# Designing a minibinder against a TerD domain

How can a small protein cover exposed aromatic rings while also satisfying the charged groups around them? The target, a TerD domain-containing protein, poses this problem at a site made mostly of loops, where phenylalanines and a tyrosine lie among aspartates, lysines and arginines.

Target sequence: MGLGWEPAYRGKDIDLDASVIAYGPQRNHIDSCYFGKLQIVNGAIRHHGDNLTGEGGGDDEVITVDLGRLPMDVTGLVFTVNSFSGQKFTEVAKAYCRLLDATTGEELVRFDLTGAEAQTGVIMAKLIRQFSGEWEMTAMGDFVKSRTVRGMVKPAAQAL

Starting binder, 87 residues: GRNRISRRDLKRIVYKILAAAQSFVRNGLEEADRTLPVDDEDEDYDEDDEDNLEVLQDNVDDFSDRFGADITTEVRDGYVYLSIRKQ

The predicted pose of the binder on its target:
Amino acid sequence: MGLGWEPAYRGKDIDLDASVIAYGPQRNHIDSCYFGKLQIVNGAIRHHGDNLTGEGGGDDEVITVDLGRLPMDVTGLVFTVNSFSGQKFTEVAKAYCRLLDATTGEELVRFDLTGAEAQTGVIMAKLIRQFSGEWEMTAMGDFVKSRTVRGMVKPAAQAL
Amino acid sequence: GRNRISRRDLKRIVYKILAAAQSFVRNGLEEADRTLPVDDEDEDYDEDDEDNLEVLQDNVDDFSDRFGADITTEVRDGYVYLSIRKQ
Repeated sequence: MGLGWEPAYRGKDIDLDASVIAYGPQRNHIDSCYFGKLQIVNGAIRHHGDNLTGEGGGDDEVITVDLGRLPMDVTGLVFTVNSFSGQKFTEVAKAYCRLLDATTGEELVRFDLTGAEAQTGVIMAKLIRQFSGEWEMTAMGDFVKSRTVRGMVKPAAQAL
Repeated sequence: GRNRISRRDLKRIVYKILAAAQSFVRNGLEEADRTLPVDDEDEDYDEDDEDNLEVLQDNVDDFSDRFGADITTEVRDGYVYLSIRKQ
């Protein structure tokens, strides 16, 4: 199973970053996948990098998660978007993020970031490993004042 | 001011610091220094210059933790002075 999301960039100097933060059973931070660290959890979570050509169509940033390859001590995943360039989402045009089931092509959740909230970060969704071993997804949309994934680690842990 | 970095240079500088830290660890170095030029002109400078320095510092701190190294930066007079030392 793979997951992907896309922050669409509109306007000059806007740079949005997609990230996935992995947590353990005590809400302990395990690692973060972002533009500065493209593979975490032994490659089970992979950032495919920016397409900097600026040519249109499709997701600008993609992170895939192979849920079946996650070790059992990874029990929470939080999906975030940050405005690296510092514009608040109220200043962003034609931006969105989404969670996709890669095996079916089904879009599980979609957030329109265009003119959303006057913040620089958003917690899009969380995945929590259930006692059965299945993963439960919760769509969120919680905005946070942070331009970096490092600043999302604590707020995201509190959402678990 | 003399101690500022534009948003246009910010991500490029963060990537250069990342690459330097990766090379430092891969090559088993005890120390490394880099001087990274940035745009000296103020034409496109924005009002968020202090926030840009905070973003830079956040990433430097993250890399320091991740690579187990003492990574420091100083931004002045059109340059970023990068120092990496083994902890």

Every structure and binding effect described here is a prediction; none comes from measurement.

The binder presents two helices. On helix 1, L10, K11, V14, Y15 and L18 lie across target F35, G36 and F84, and K11 also pairs with target aspartates. On helix 2, V55 rests against target F84, R147 and T148, while polar side chains reach target Y34, K37 and R150.

Each trial makes its swaps in the template, the best design so far. Target residues are always labelled as such; all others belong to the binder.

## Trial 1: R7L+K11I+L18E

Problem: Classify this helix 1 variant as affinity-enhancing, affinity-reducing or neutral.

Solution: Strongly affinity-reducing, by prediction. In the template, K11 forms salt bridges with target D15, D17 and D50, L18 covers target G36, and R7 only grazes the surface. The variant has no reliable docked position. Isoleucine cannot pair with aspartates, and glutamate is costly to bury, so either swap could contribute.

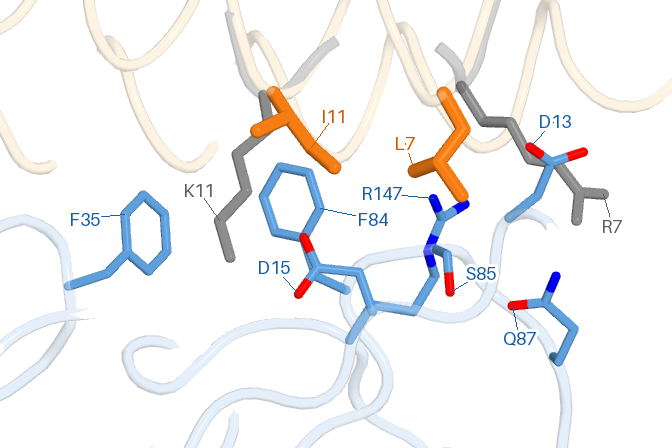
K11I and R7L are overlaid on the template's pose near target D15, F35 and F84, with old side chains gray, new ones orange and target residues blue. Here and below, any dashes link polar atoms that lie close in one sampled model; the text goes by what most predictions agree on, which may be fewer bonds.

## Trial 2: R7L+D51E+V55Y

Problem: Do these swaps make the binder–target association less stable?

Solution: Yes, the modelled association becomes far less stable, and no convincing arrangement emerges. V55 normally nestles against target F84, R147 and T148, where tyrosine may be too large. R7 and D51 have only glancing contacts to lose, although their swaps cannot be cleared of blame.

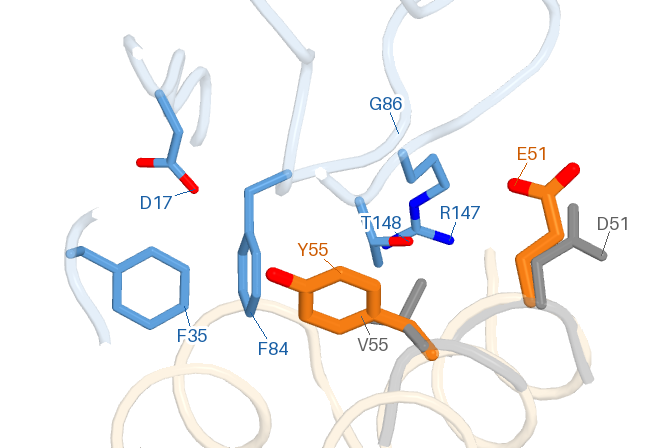
V55Y and D51E are overlaid on the template's pose near target F84, R147 and T148.

## Trial 3: D62L+R66Q

Problem: Rate this helix 2 pair: helps, hurts or neutral?

Solution: It helps predicted binding. D62 has a hydrogen bond to target Y34 and a salt bridge to target R150; leucine instead lies against both. Q66 keeps the hydrogen bond to the target G36 backbone, adds one to target Y34, and removes a positive charge beside target K37. Better packing and less repulsion may both matter. Both swaps enter the template.

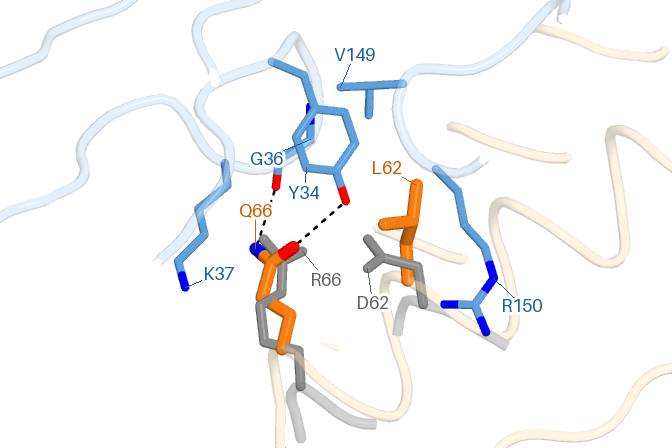
D62L and R66Q appear with target Y34, G36, K37 and R150.

## Trial 4: L10V+L18M

Problem: Does this helix 1 pair compromise binding relative to the template?

Solution: Yes, it compromises predicted binding. V10 still meets target F84, and M18 still meets target G36, but V14 loses contact with target F84 and F63 with target Y34. Even conservative hydrophobic swaps can apparently disturb the fit elsewhere.

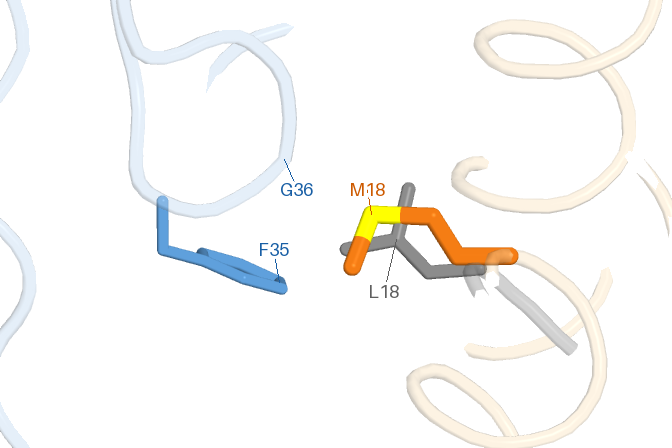
L18M appears beside target F35 and G36.

## Trial 5: V14F+L62E

Problem: Is this variant affinity-enhancing, affinity-reducing or neutral?

Solution: It is predicted to reduce affinity greatly. V14 spans target F35 and F84, whereas F14 meets target F35 and G36. E62 trades leucine's packing for a salt bridge with target R150, while D61 loses its own. The new charge may merely displace an existing pairing, and the larger ring may fit poorly.

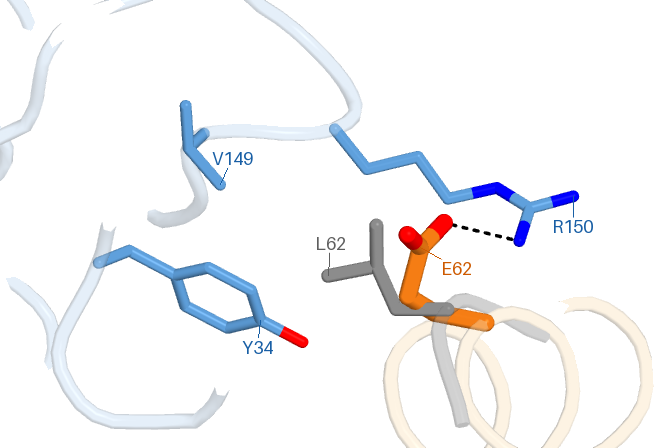
L62E appears with target Y34, V149 and R150.

## Trial 6: R7Y+L18I+N59I

Problem: Does this combination destabilize the association?

Solution: Yes, computed stability falls steeply. Y7 gains contacts around target D13, and I59 on helix 2 settles against target F84 and T148. However, I18 hardly reaches target G36, V14 parts from target F84, and V55 and D58 lose their packing against target T148. The new contacts seem not to repay those lost.

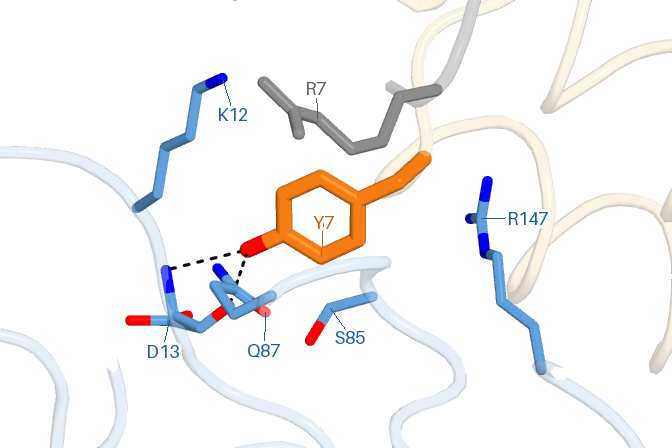
R7Y appears with target K12, D13 and S85.

## Trial 7: R7Y+L10I

Problem: Does this pair help, hurt or make no difference?

Solution: It hurts predicted binding. Y7 leans on target D13, where arginine only brushes target S85 and Q87, and I10 retains leucine's contact with target F84. These contacts do not explain the decline.

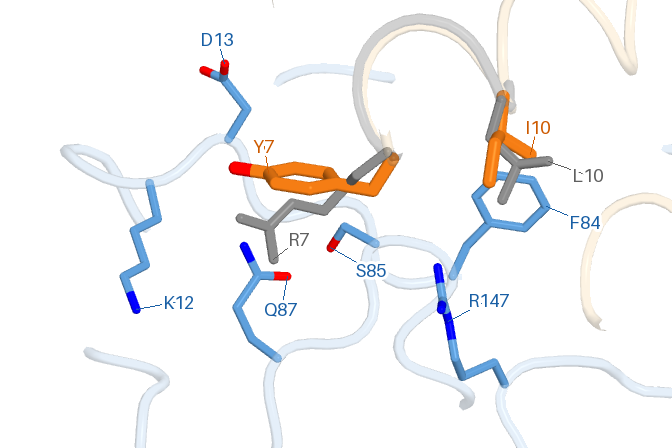
R7Y and L10I appear with target D13, F84 and S85.

## Trial 8: D51E+N59H

Problem: Do these helix 2 swaps compromise binding relative to the template?

Solution: No, they are a predicted improvement. N59 scarcely reaches the target, whereas histidine's flat ring sits against target F35, F84 and T148. E51 preserves the salt bridge to target R147. Filling the space at position 59 plausibly outweighs losses such as Q66's hydrogen bond to target Y34, though neither swap is tested alone. Both join the template.

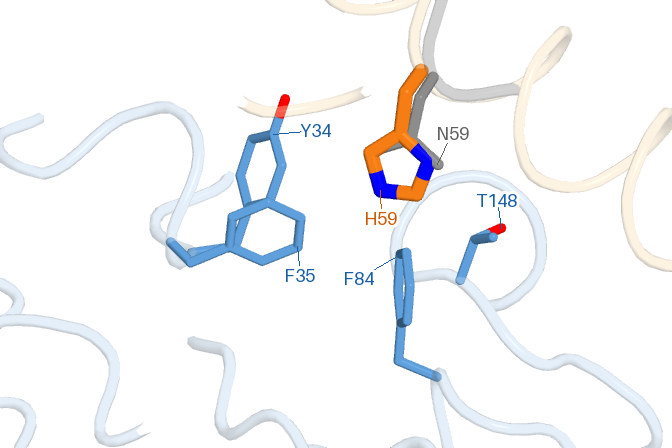
N59H appears among target Y34, F35, F84 and T148.

## Trial 9: V14Y+V55W

Problem: Classify the effect on affinity: enhancing, reducing or neutral.

Solution: Sharply reducing, according to the prediction. Both template valines touch target F84, one from each helix. With large aromatics in their places, the binder cannot be positioned with confidence. A likely reason is that the helices approach too closely here to admit such rings.

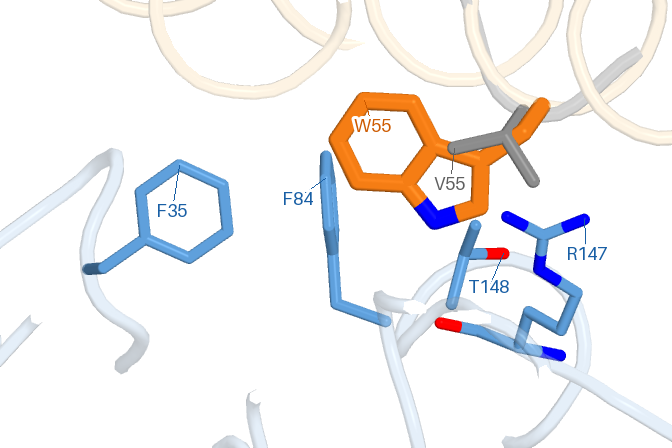
V55W is overlaid on the template's pose near target F84, R147 and T148.

## Trial 10: R8E+Y45F+D58W

Problem: Is the association less stable with these swaps?

Solution: Yes, it is expected to be much less stable. Position 8 on helix 1 and loop position 45 make no lasting target contact before or after. D58 on helix 2 hydrogen-bonds to target T148 and pairs with target R150. Tryptophan replaces those bonds with packing against target Y34 and R150, while H59 shifts from target F35 and T148 toward target Y34. This rearrangement is a plausible cause.

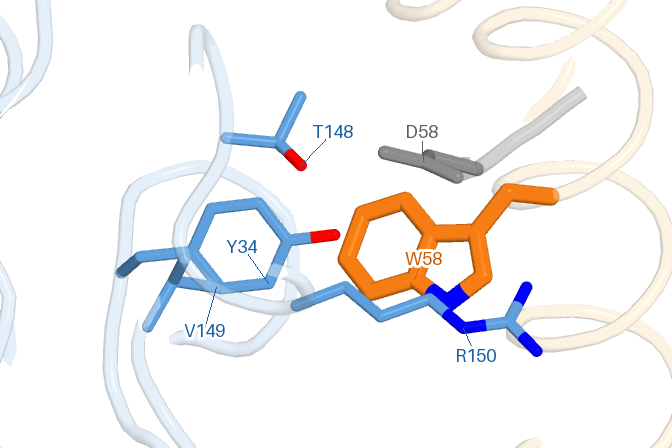
D58W appears with target Y34, T148 and R150.

## Trial 11: R8A+L18T

Problem: Rate this pair: helps, hurts or neutral?

Solution: It hurts badly in the prediction, leaving no dependable binding geometry. R8 has no persistent partner on the target, so suspicion falls on L18T: short, polar threonine may fail to cover target G36. An indirect effect of R8A remains possible.

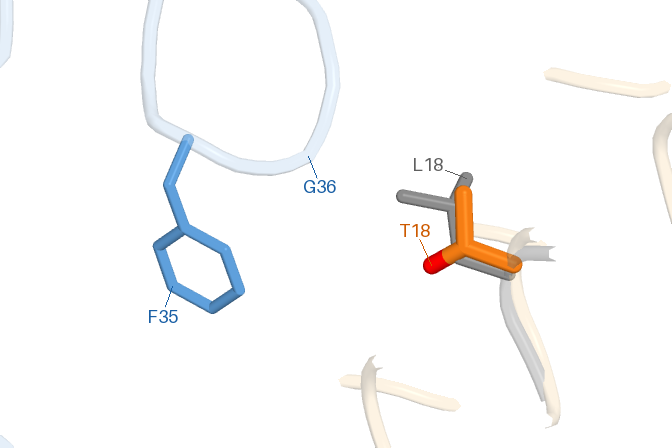
L18T is overlaid on the template's pose beside target F35 and G36.

## Trial 12: D58K+F63L

Problem: Compared with the template, is binding compromised?

Solution: Yes, predicted binding suffers severely, and the binder's placement becomes uncertain. D58K puts a positive charge where aspartate pairs with target R150, probably turning attraction into repulsion. F63, also on helix 2, only skims target Y34 and G36, but replacing it could affect the binder's own packing.

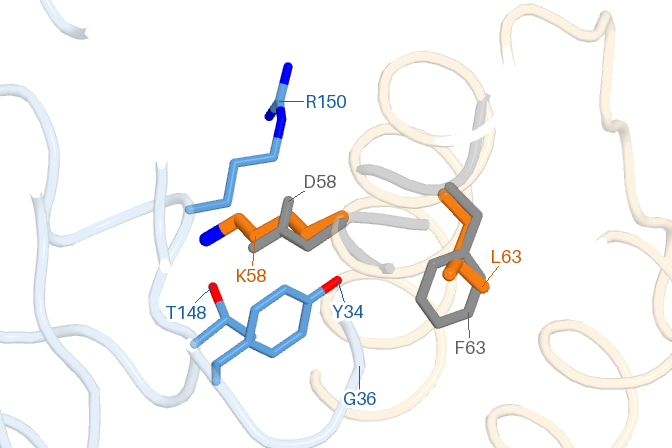
D58K and F63L are overlaid on the template's pose near target Y34, T148 and R150.

## Trial 13: R8K+Y45P+D61Y

Problem: Classify this variant as affinity-enhancing, affinity-reducing or neutral.

Solution: Affinity-enhancing, as modelled. On helix 2, Y61 gives up aspartate's salt bridge but still lies against target R150, and aromatic rings often pair well with arginine's flat, charged end. K8 and P45, like their predecessors, have no regular target contact, though proline may stiffen the loop. K11 and Y15 lose their bonds to target D50, so the contacts alone do not account for the gain. All three swaps pass into the template.

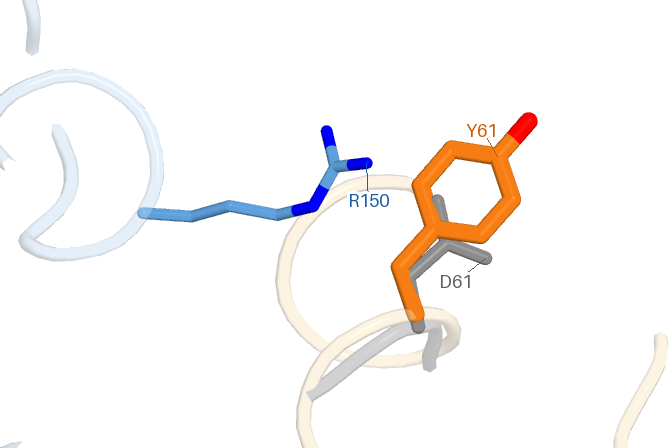
D61Y appears beside target R150.

## Trial 14: Y15V+V55T+Y61N

Problem: Do these swaps make the complex less stable?

Solution: Yes, far less stable by prediction, with no well-defined docking. They remove the rings that rest on target F35 and R150, from positions 15 and 61 respectively. Threonine resembles V55 in shape but brings a hydroxyl toward target F84. Each change could weaken nonpolar packing.

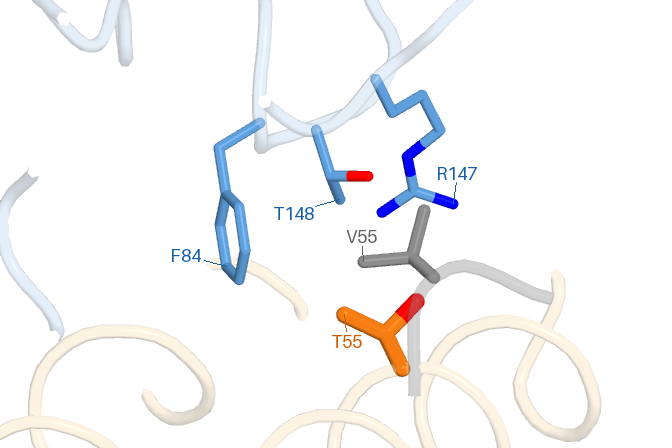
V55T appears with target F84, R147 and T148.

## Trial 15: L18E+D58N+F63Y

Problem: Does this set help, hurt or leave binding unchanged?

Solution: It greatly hurts computed binding, and no trustworthy pose results. Glutamate again replaces the leucine covering target G36, asparagine removes the charge that pairs with target R150, and Y63 adds a hydroxyl at the interface's edge. The first two echo earlier losses, but their shares cannot be separated.

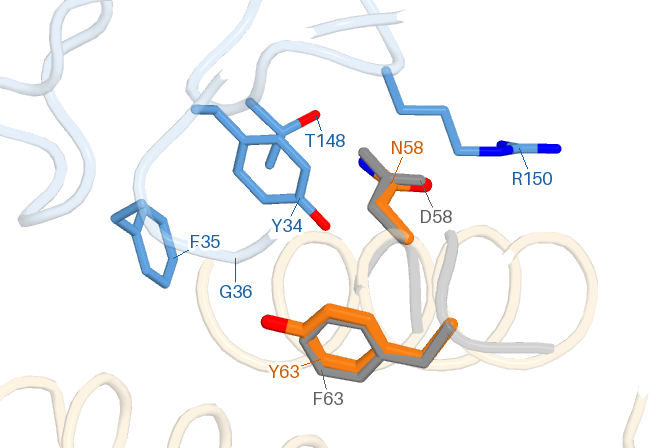
D58N and F63Y are overlaid on the template's pose near target Y34, T148 and R150.

## Trial 16: R7K+D46Q

Problem: Does this pair compromise binding relative to the template?

Solution: Yes, binding is predicted to weaken. In this template, R7 lies against target S85 and hydrogen-bonds to its backbone. Lysine keeps the charge but only grazes target S85 and Q87. Loop position 46 makes no sustained contact either way, which suggests that arginine's reach and hydrogen bonding matter beyond its charge.

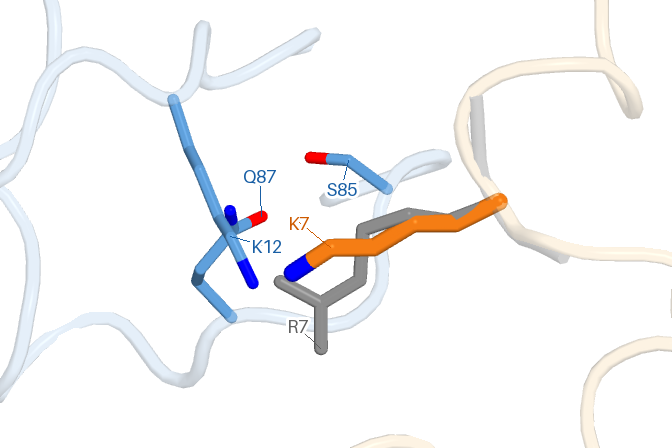
R7K appears with target K12, S85 and Q87.

## Trial 17: R7F+V55Y

Problem: Does this variant enhance affinity, reduce it or leave it alone?

Solution: It reduces predicted affinity drastically, and the binder finds no clear resting place. Phenylalanine cannot reproduce R7's side-chain hydrogen bond to target S85. Tyrosine may crowd the space that V55 occupies beside target F84, consistent with trials 2 and 9.

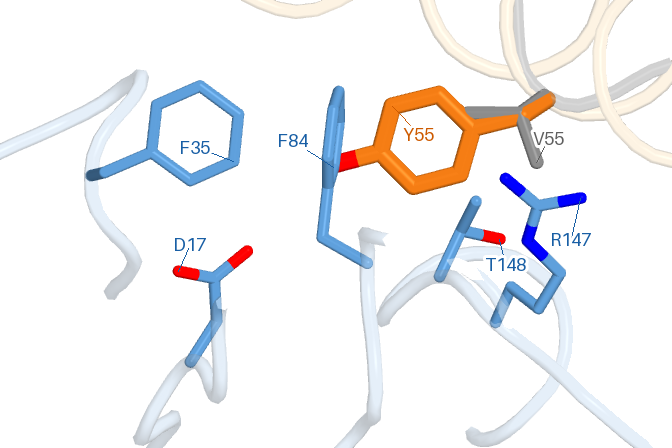
V55Y is overlaid on the template's pose near target F35, F84 and T148.

## Trial 18: K11V+D46Y

Problem: Does the association become less stable?

Solution: Yes, modelled stability drops a long way. V11 touches target F84 and S85 but lacks lysine's salt bridges to target D15 and D17 and its contact with target F35. Position 46 still has no steady partner. As in trial 1, a hydrophobic replacement seems unable to do lysine's double job of packing and charge pairing.

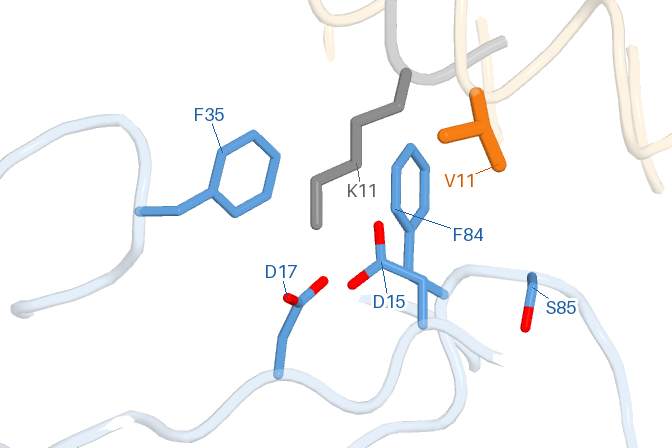
K11V appears with target D15, D17, F35 and F84.

## The resulting design

The best design is the template from trial 13, carrying R8K+Y45P+D51E+N59H+D61Y+D62L+R66Q. Its predicted binding is far better than the starting binder's, and its interface is modelled with confidence.

Final sequence: GRNRISRKDLKRIVYKILAAAQSFVRNGLEEADRTLPVDDEDEDPDEDDEENLEVLQDHVYLFSDQFGADITTEVRDGYVYLSIRKQ

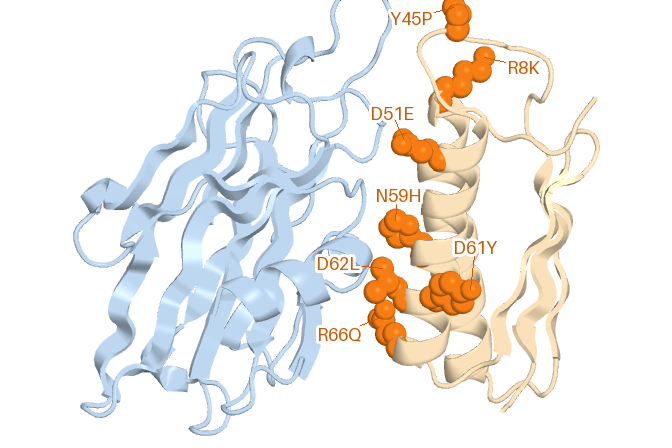
The whole complex shows the target in pale blue and the binder in pale orange, with side chains that differ from the start as orange spheres.

## What this target wants

The predictions favor modestly sized hydrophobic side chains over target F35, G36 and F84: L10, V14, L18 and V55, supported by the rings of Y15 and H59. Around them, they favor matched polar partners: K11 for target D15 and D17, R7 for the target S85 backbone, E51 and N52 for target R147, and D58 for target T148 and R150. Farther along helix 2, they prefer packing by Y61 and L62 to further acids around target R150, and neutral Q66 beside target K37.

Because the swaps come in groups, each single-position preference is an inference. Within that limit, the predictions argue against aromatic bulk at 14 or 55, polar residues at 18, replacing the arginine at 7, and losing the positive charge at 11 or the negative charge at 58.